# Tuning a nanobody against a Maribellus DUF488 protein

The starting design is a 126-residue nanobody that lays its CDR3 across a loop and a nearby helix of the target, a DUF488 family protein from Maribellus. Every structure and outcome here is computed, and nothing has been measured.

Target: MIAIRRAYEQKSPDEVFSVFFDRLWPRGLKKQEAQWDLWMKEVAPSVELRKWFNHEIPRWEEFKLLYTRELKQKPQTLQELKKLELQHNQLTLVYAAKDRNHNHALVIKALLDCL

Starting nanobody: QVQLQESGGGLVQAGGSLRLSCAASERLSDNYSTGWFRQGPGKEREFAAAISLDDGSTYYADSVKGRFTISRDNDKNTVYLQMNSLKPDDTAVYYCAAVFSLNLRKAPKEKVWTYWGQGTQVTVSS

Numbering runs sequentially along each chain, with no antibody scheme. Binder Ser101, Leu102, Asn103 and Arg105 follow the target from Ala34 to Glu42, often through backbone hydrogen bonds, while binder Asp54 pairs with target Lys41. Binder Tyr32, Phe100 and Tyr115 gather around Glu80 on the target helix, and binder Lys111 reaches target Phe17, Asp37 and His88. This is the initial working design, which a mutant replaces only by coming out ahead.

## 1. S101T/N103G/Y115F

With S101T/N103G/Y115F, the modelled interface deteriorates sharply, and no reliable pose emerges. The swaps add a branch beside target Leu38, delete a side chain resting on target Trp39 and Lys41, and remove the hydroxyl that bonds to target Glu80 and Lys83. Any of these could be responsible.

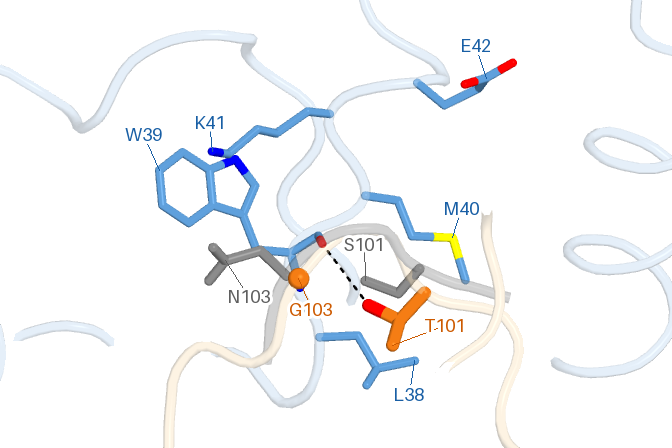
S101T and N103G beside target Leu38, Trp39 and Lys41, with old side chains gray, new ones orange and target residues blue. Each close-up shows one of several predicted models, with close polar atoms joined by dashes; the text counts only contacts that most of the models share.

## 2. Y32W/R105K/V112T

Y32W/R105K/V112T is predicted to be deleterious. Its placement is uncertain, leaving only the old contacts as clues. Tryptophan lacks the hydroxyl that binder Tyr32 offers target Gln76 and Glu80, and lysine may not match arginine's bonds to the backbone of target Ala34 and Trp36.

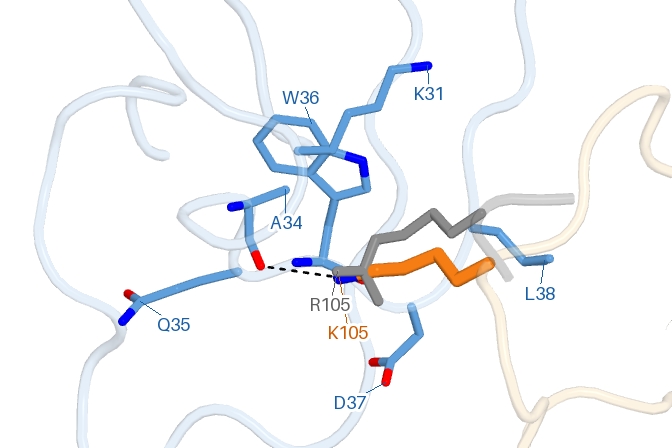
R105K near target Ala34, Trp36 and Asp37.

## 3. Y32N/L102W/R105K

Y32N/L102W/R105K comes out far behind in the prediction. Without a dependable pose, the cause is a guess: asparagine may be too short to reach target Gln76 and Glu80, tryptophan may crowd target Glu42, and arginine's broad hydrogen-bonding tip is again missing.

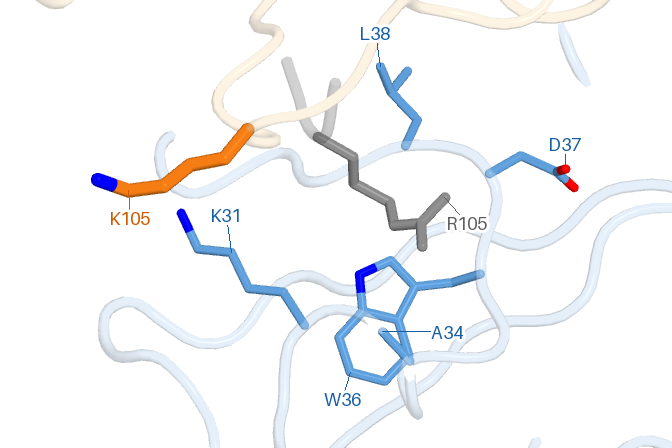
R105K laid onto the earlier design's pose, near target Ala34, Trp36 and Asp37.

## 4. E26G/Y32L/K111R

E26G/Y32L/K111R is predicted to be strongly deleterious, and its docking is unresolved. Binder Glu26 only grazes the target, so the other swaps seem likelier causes. Leucine cannot replace tyrosine's hydrogen bonds, and arginine, though still positive, may fit differently between target Phe17, Asp37 and His88.

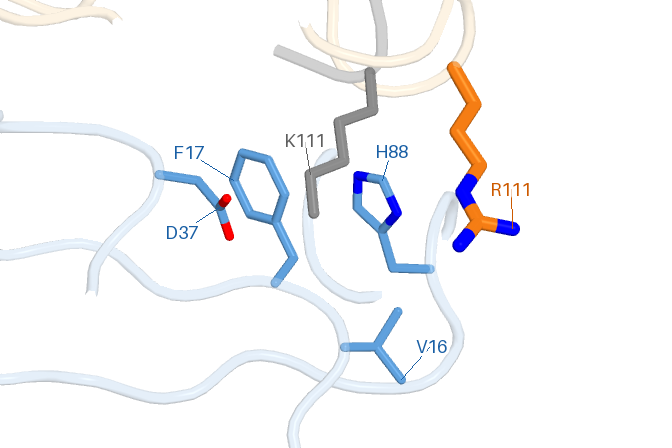
K111R among target Val16, Phe17, Asp37 and His88.

## 5. S101K/L102I/V112T

The modelled interface deteriorates badly with S101K/L102I/V112T, and the binder finds no clear seat. Its original Ser101 lies against target Leu38 and bonds to the backbone of target Trp39, where a long, charged lysine plausibly has too little room.

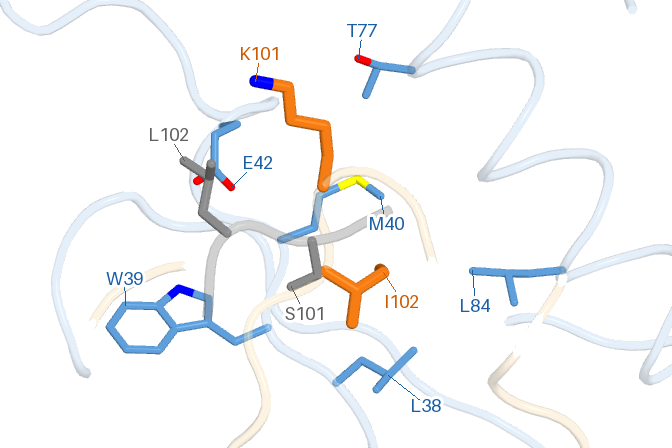
S101K and L102I near target Leu38, Trp39, Met40 and Glu42.

## 6. N31S/R105K

N31S/R105K comes out behind in the prediction. Binder Ser31 now meets target Glu42, but binder Lys105 keeps only the backbone bond to target Trp36, giving up the bond to Ala34 and the packing against Trp36 and Asp37. That loss may outweigh the gain.

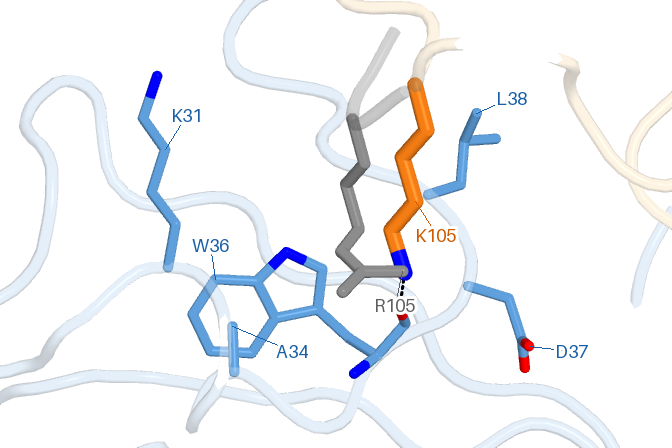
R105K beside target Ala34, Trp36 and Asp37.

## 7. R105L/Y115F

R105L/Y115F is predicted to be highly deleterious, with no trustworthy pose. Both swaps strip out hydrogen-bonding groups, one facing the target loop's backbone and the other facing target Glu80 and Lys83. Nonpolar replacements probably serve those partners poorly.

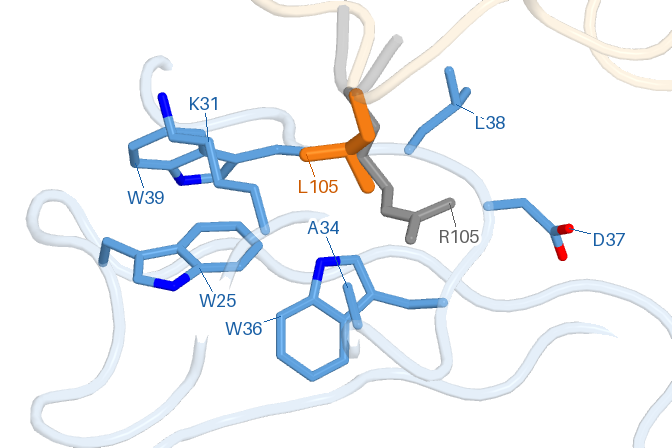
R105L near target Ala34, Trp36 and Asp37.

## 8. V99F/R105V/K111W

V99F/R105V/K111W falls far behind in the prediction and cannot be placed reliably. It adds aromatic bulk while removing binder Arg105's hydrogen-bond donors and the charge that pairs binder Lys111 with target Asp37. Crowding and lost polar contacts are both plausible causes.

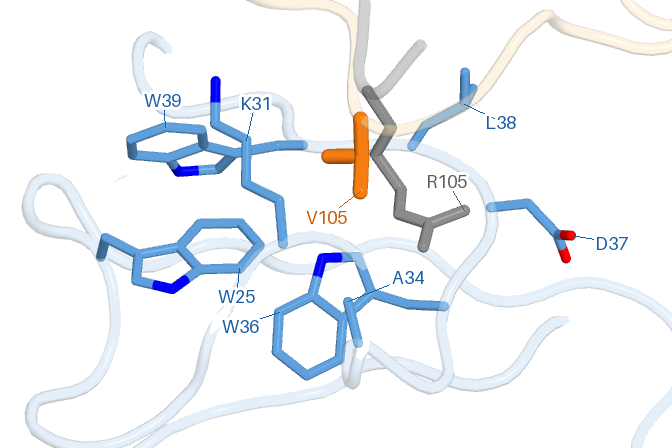
R105V near target Ala34, Trp36 and Asp37.

## 9. L102E/L104V

With L102E/L104V, the modelled interface improves, and this becomes the working design. Binder Glu102 bonds to the backbone of target Lys41 and Glu42, which leucine's side chain cannot do, although it sits near Glu42's negative charge. Binder Val104 makes no lasting contact, while binder Val112 settles against target Leu38. The new bonds may outweigh the repulsion, but neither swap is tested alone.

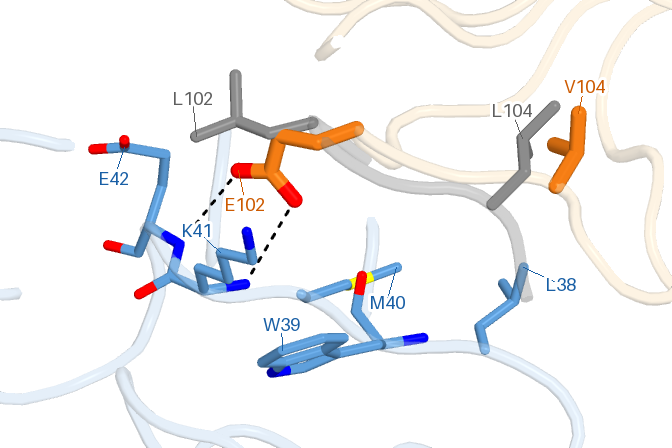
L102E and L104V along target Leu38, Trp39, Lys41 and Glu42.

## 10. F100Y/R105K/V112T

F100Y/R105K/V112T is predicted to be deleterious. Binder Tyr100 adds a hydrogen bond to target Thr77, and binder Thr112 stays against target Leu38. Binder Arg105, which now bonds to the backbone of target Lys31, gives way to a lysine that engages target Trp36. These contacts do not clearly explain the decline.

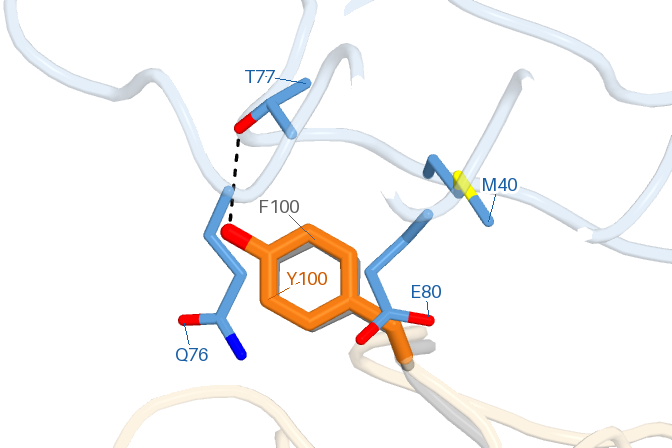
F100Y among target Met40, Gln76, Thr77 and Glu80.

## 11. Y32W/F100Y/S101G

Y32W/F100Y/S101G comes out far ahead in the prediction, and all three swaps carry forward. Binder Trp32 trades hydrogen bonds for packing against target Glu80, while binder Tyr100 bonds to target Thr77.

Binder Gly101 gives up serine's bond to target Trp39, but neighbouring Glu102 now pairs with that residue backbone to backbone and escapes the charge of target Glu42. The salt bridge from binder Asp54 to target Lys41 also returns. Glycine may let the loop settle more comfortably, though the credit belongs to the set.

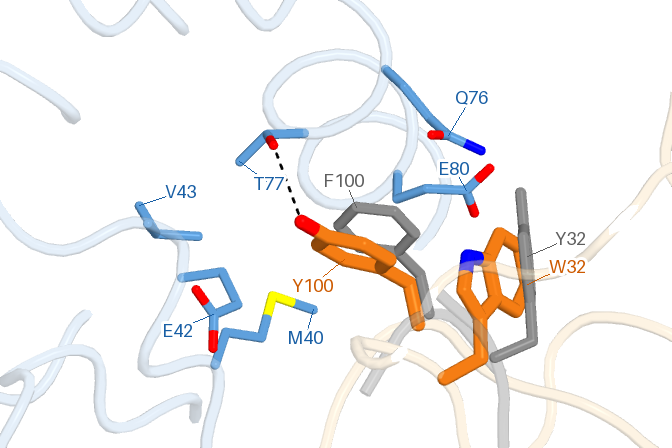
F100Y and Y32W near target Met40, Thr77 and Glu80.

## 12. V99S/G101R/R105V

V99S/G101R/R105V makes the modelled interface deteriorate severely, leaving the pose in doubt. Arginine probably overfills the spot where glycine skims target Leu38, Trp39 and Met40. Serine also offers target Leu38 less nonpolar surface, and valine may not reach target Lys31.

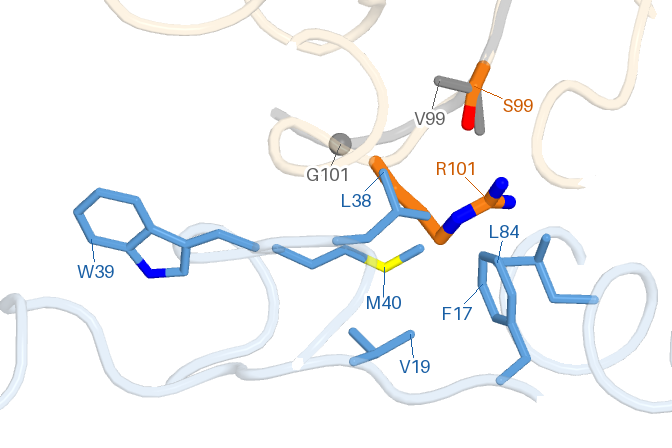
G101R and V99S laid onto the earlier design's pose, near target Leu38, Trp39 and Met40.

## 13. N103I/V112T/W113F

N103I/V112T/W113F is predicted to be beneficial and joins the working design. Binder Ile103 only brushes the target, but its neighbours gain: Glu102 forms a salt bridge with target Lys31, and Val104 rests on target Asp37 and Leu38. Binder Thr112 picks up target Phe17 as binder Lys111 lets go of it, and binder Phe113 keeps the backbone bond to target Gln87. The benefit may come from the loop resettling, since V112T also appears in losing mutants.

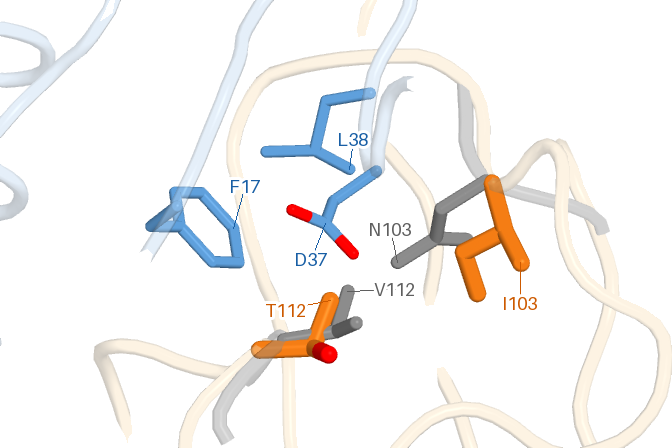
V112T and N103I near target Phe17, Asp37 and Leu38.

## 14. D54E/K111Q/F113E

D54E/K111Q/F113E lands far behind in the prediction, and the pose shifts. Binder Glu54 preserves the salt bridge to target Lys41, but binder Gln111 loses the backbone bonds to target Gln87 and His88. Binder Glu113 ends up beside target Glu80, where like charges probably repel.

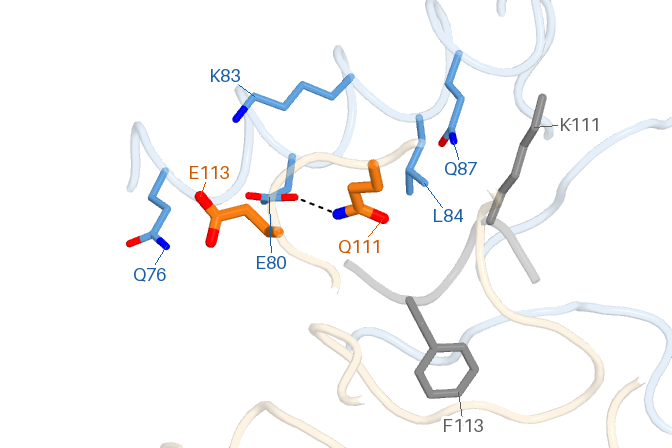
K111Q and F113E near target Glu80, Leu84 and Gln87, with the old binder laid onto the new pose.

## 15. Y59F/V104I

Y59F/V104I is predicted to be neutral and is not kept. Binder Phe59 loses the hydrogen bond to target Lys31. Binder Ile104 reaches target Trp25 and Trp39 but gives up Trp36 and the backbone pairing with Asp37. Gains and losses may simply cancel.

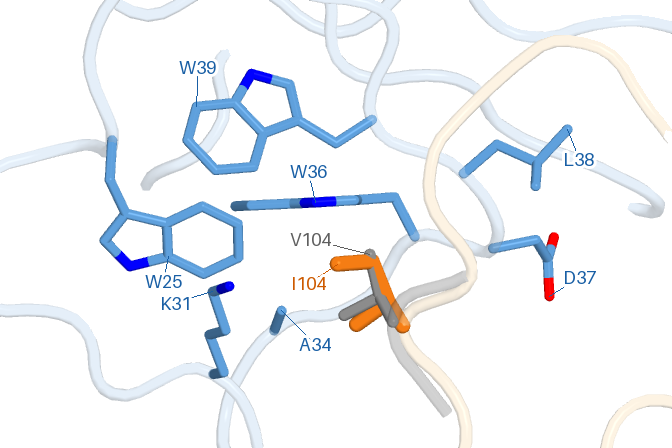
V104I among target Trp25, Trp36, Asp37, Leu38 and Trp39.

## 16. N31R/Y100S/R105N

The modelled interface deteriorates with N31R/Y100S/R105N. Binder Arg31 gains a salt bridge to target Glu42, but binder Ser100 no longer covers target Met40 and Thr77, and binder Asn105 replaces what is now a salt bridge to target Asp37 with a hydrogen bond. The new charge pairing apparently cannot cover those losses.

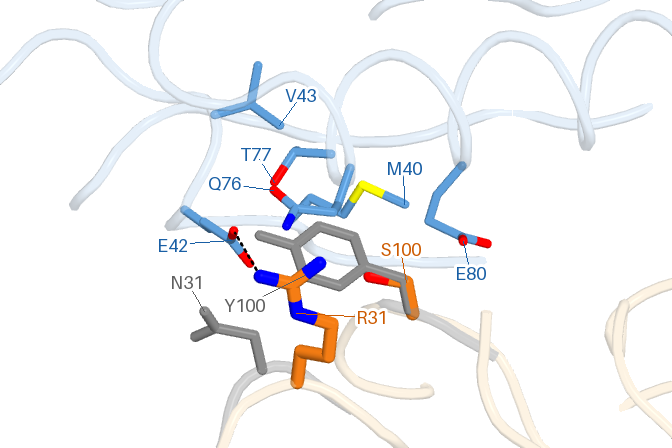
Y100S and N31R near target Met40, Glu42, Thr77 and Glu80.

## 17. W32R/Y100N/I103F

W32R/Y100N/I103F comes out behind in the prediction. Binder Arg32 finds no stable partner, despite having the opposite charge to target Glu80. Binder Asn100 loses target Thr77, binder Tyr115 loses its bonds to target Glu80 and Lys83, and binder Phe103 stays peripheral. This suggests that the helix prefers aromatic cover.

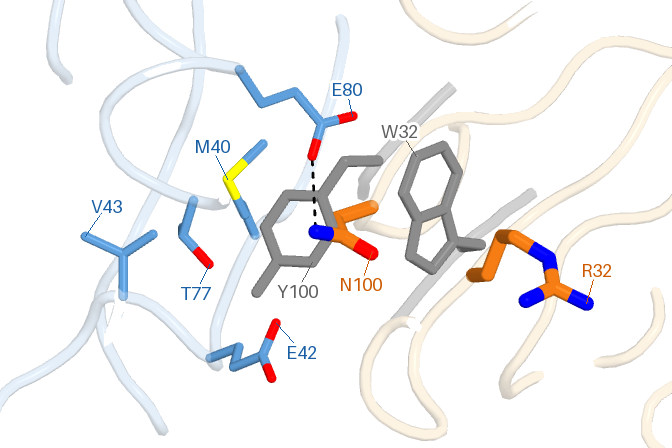
Y100N and W32R near target Met40, Thr77 and Glu80.

## 18. V99Y/E102P

V99Y/E102P is predicted to be very deleterious, and no convincing pose remains. Proline lacks both the charge that pairs with target Lys31 and Lys41 and a backbone NH, so it may also disrupt the pairing with target Trp39. Tyrosine could crowd target Leu38.

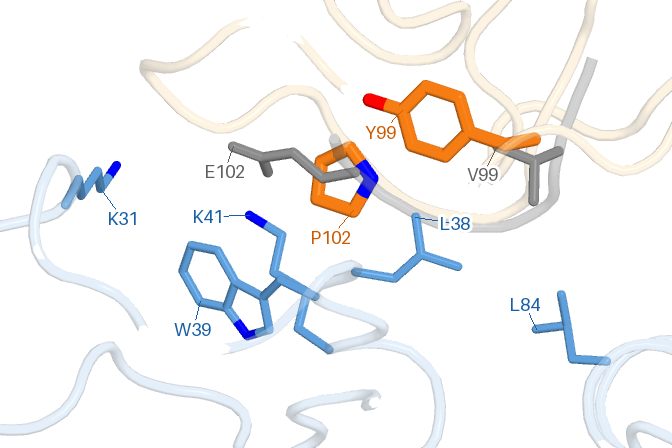
E102P and V99Y near target Lys31, Leu38, Trp39 and Lys41.

## What this target wants from a binder

The best design is mutant 13, far ahead of the start in the prediction. It carries Y32W/F100Y/S101G/L102E/N103I/L104V/V112T/W113F.

Final sequence: QVQLQESGGGLVQAGGSLRLSCAASERLSDNWSTGWFRQGPGKEREFAAAISLDDGSTYYADSVKGRFTISRDNDKNTVYLQMNSLKPDDTAVYYCAAVYGEIVRKAPKEKTFTYWGQGTQVTVSS

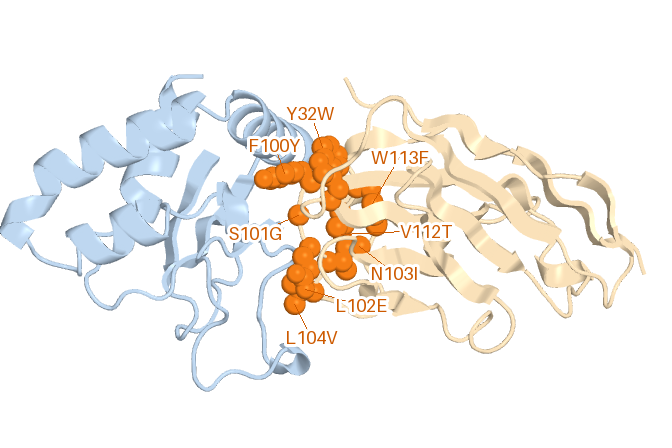
The final complex, with the target pale blue, the binder pale orange and side chains that differ from the start as orange spheres.

Along the target loop, the predictions favor a CDR3 that lies close enough to pair backbones. Binder Gly101 likely makes room, while binder Glu102 bonds to target Trp39 and bridges target Lys31 and Lys41. Compact side chains at binder positions 99, 104 and 112 surround target Leu38, and binder Asp54 and Arg105 complement target Lys41 and Asp37 respectively.

On the helix, they favor aromatics at binder positions 32, 100 and 115 around target Glu80, with Tyr115 keeping its hydroxyl. The backbone of binder Lys111 and Phe113 holds the far end at target Gln87 and His88.

The predictions disfavor mutants that enlarge binder position 101, put proline at 102 or an acid at 113, remove the rings at 32 or 100, or replace Val99, Arg105, Lys111 or Tyr115. Every mutant combines swaps, so these preferences are inferences from whole sets.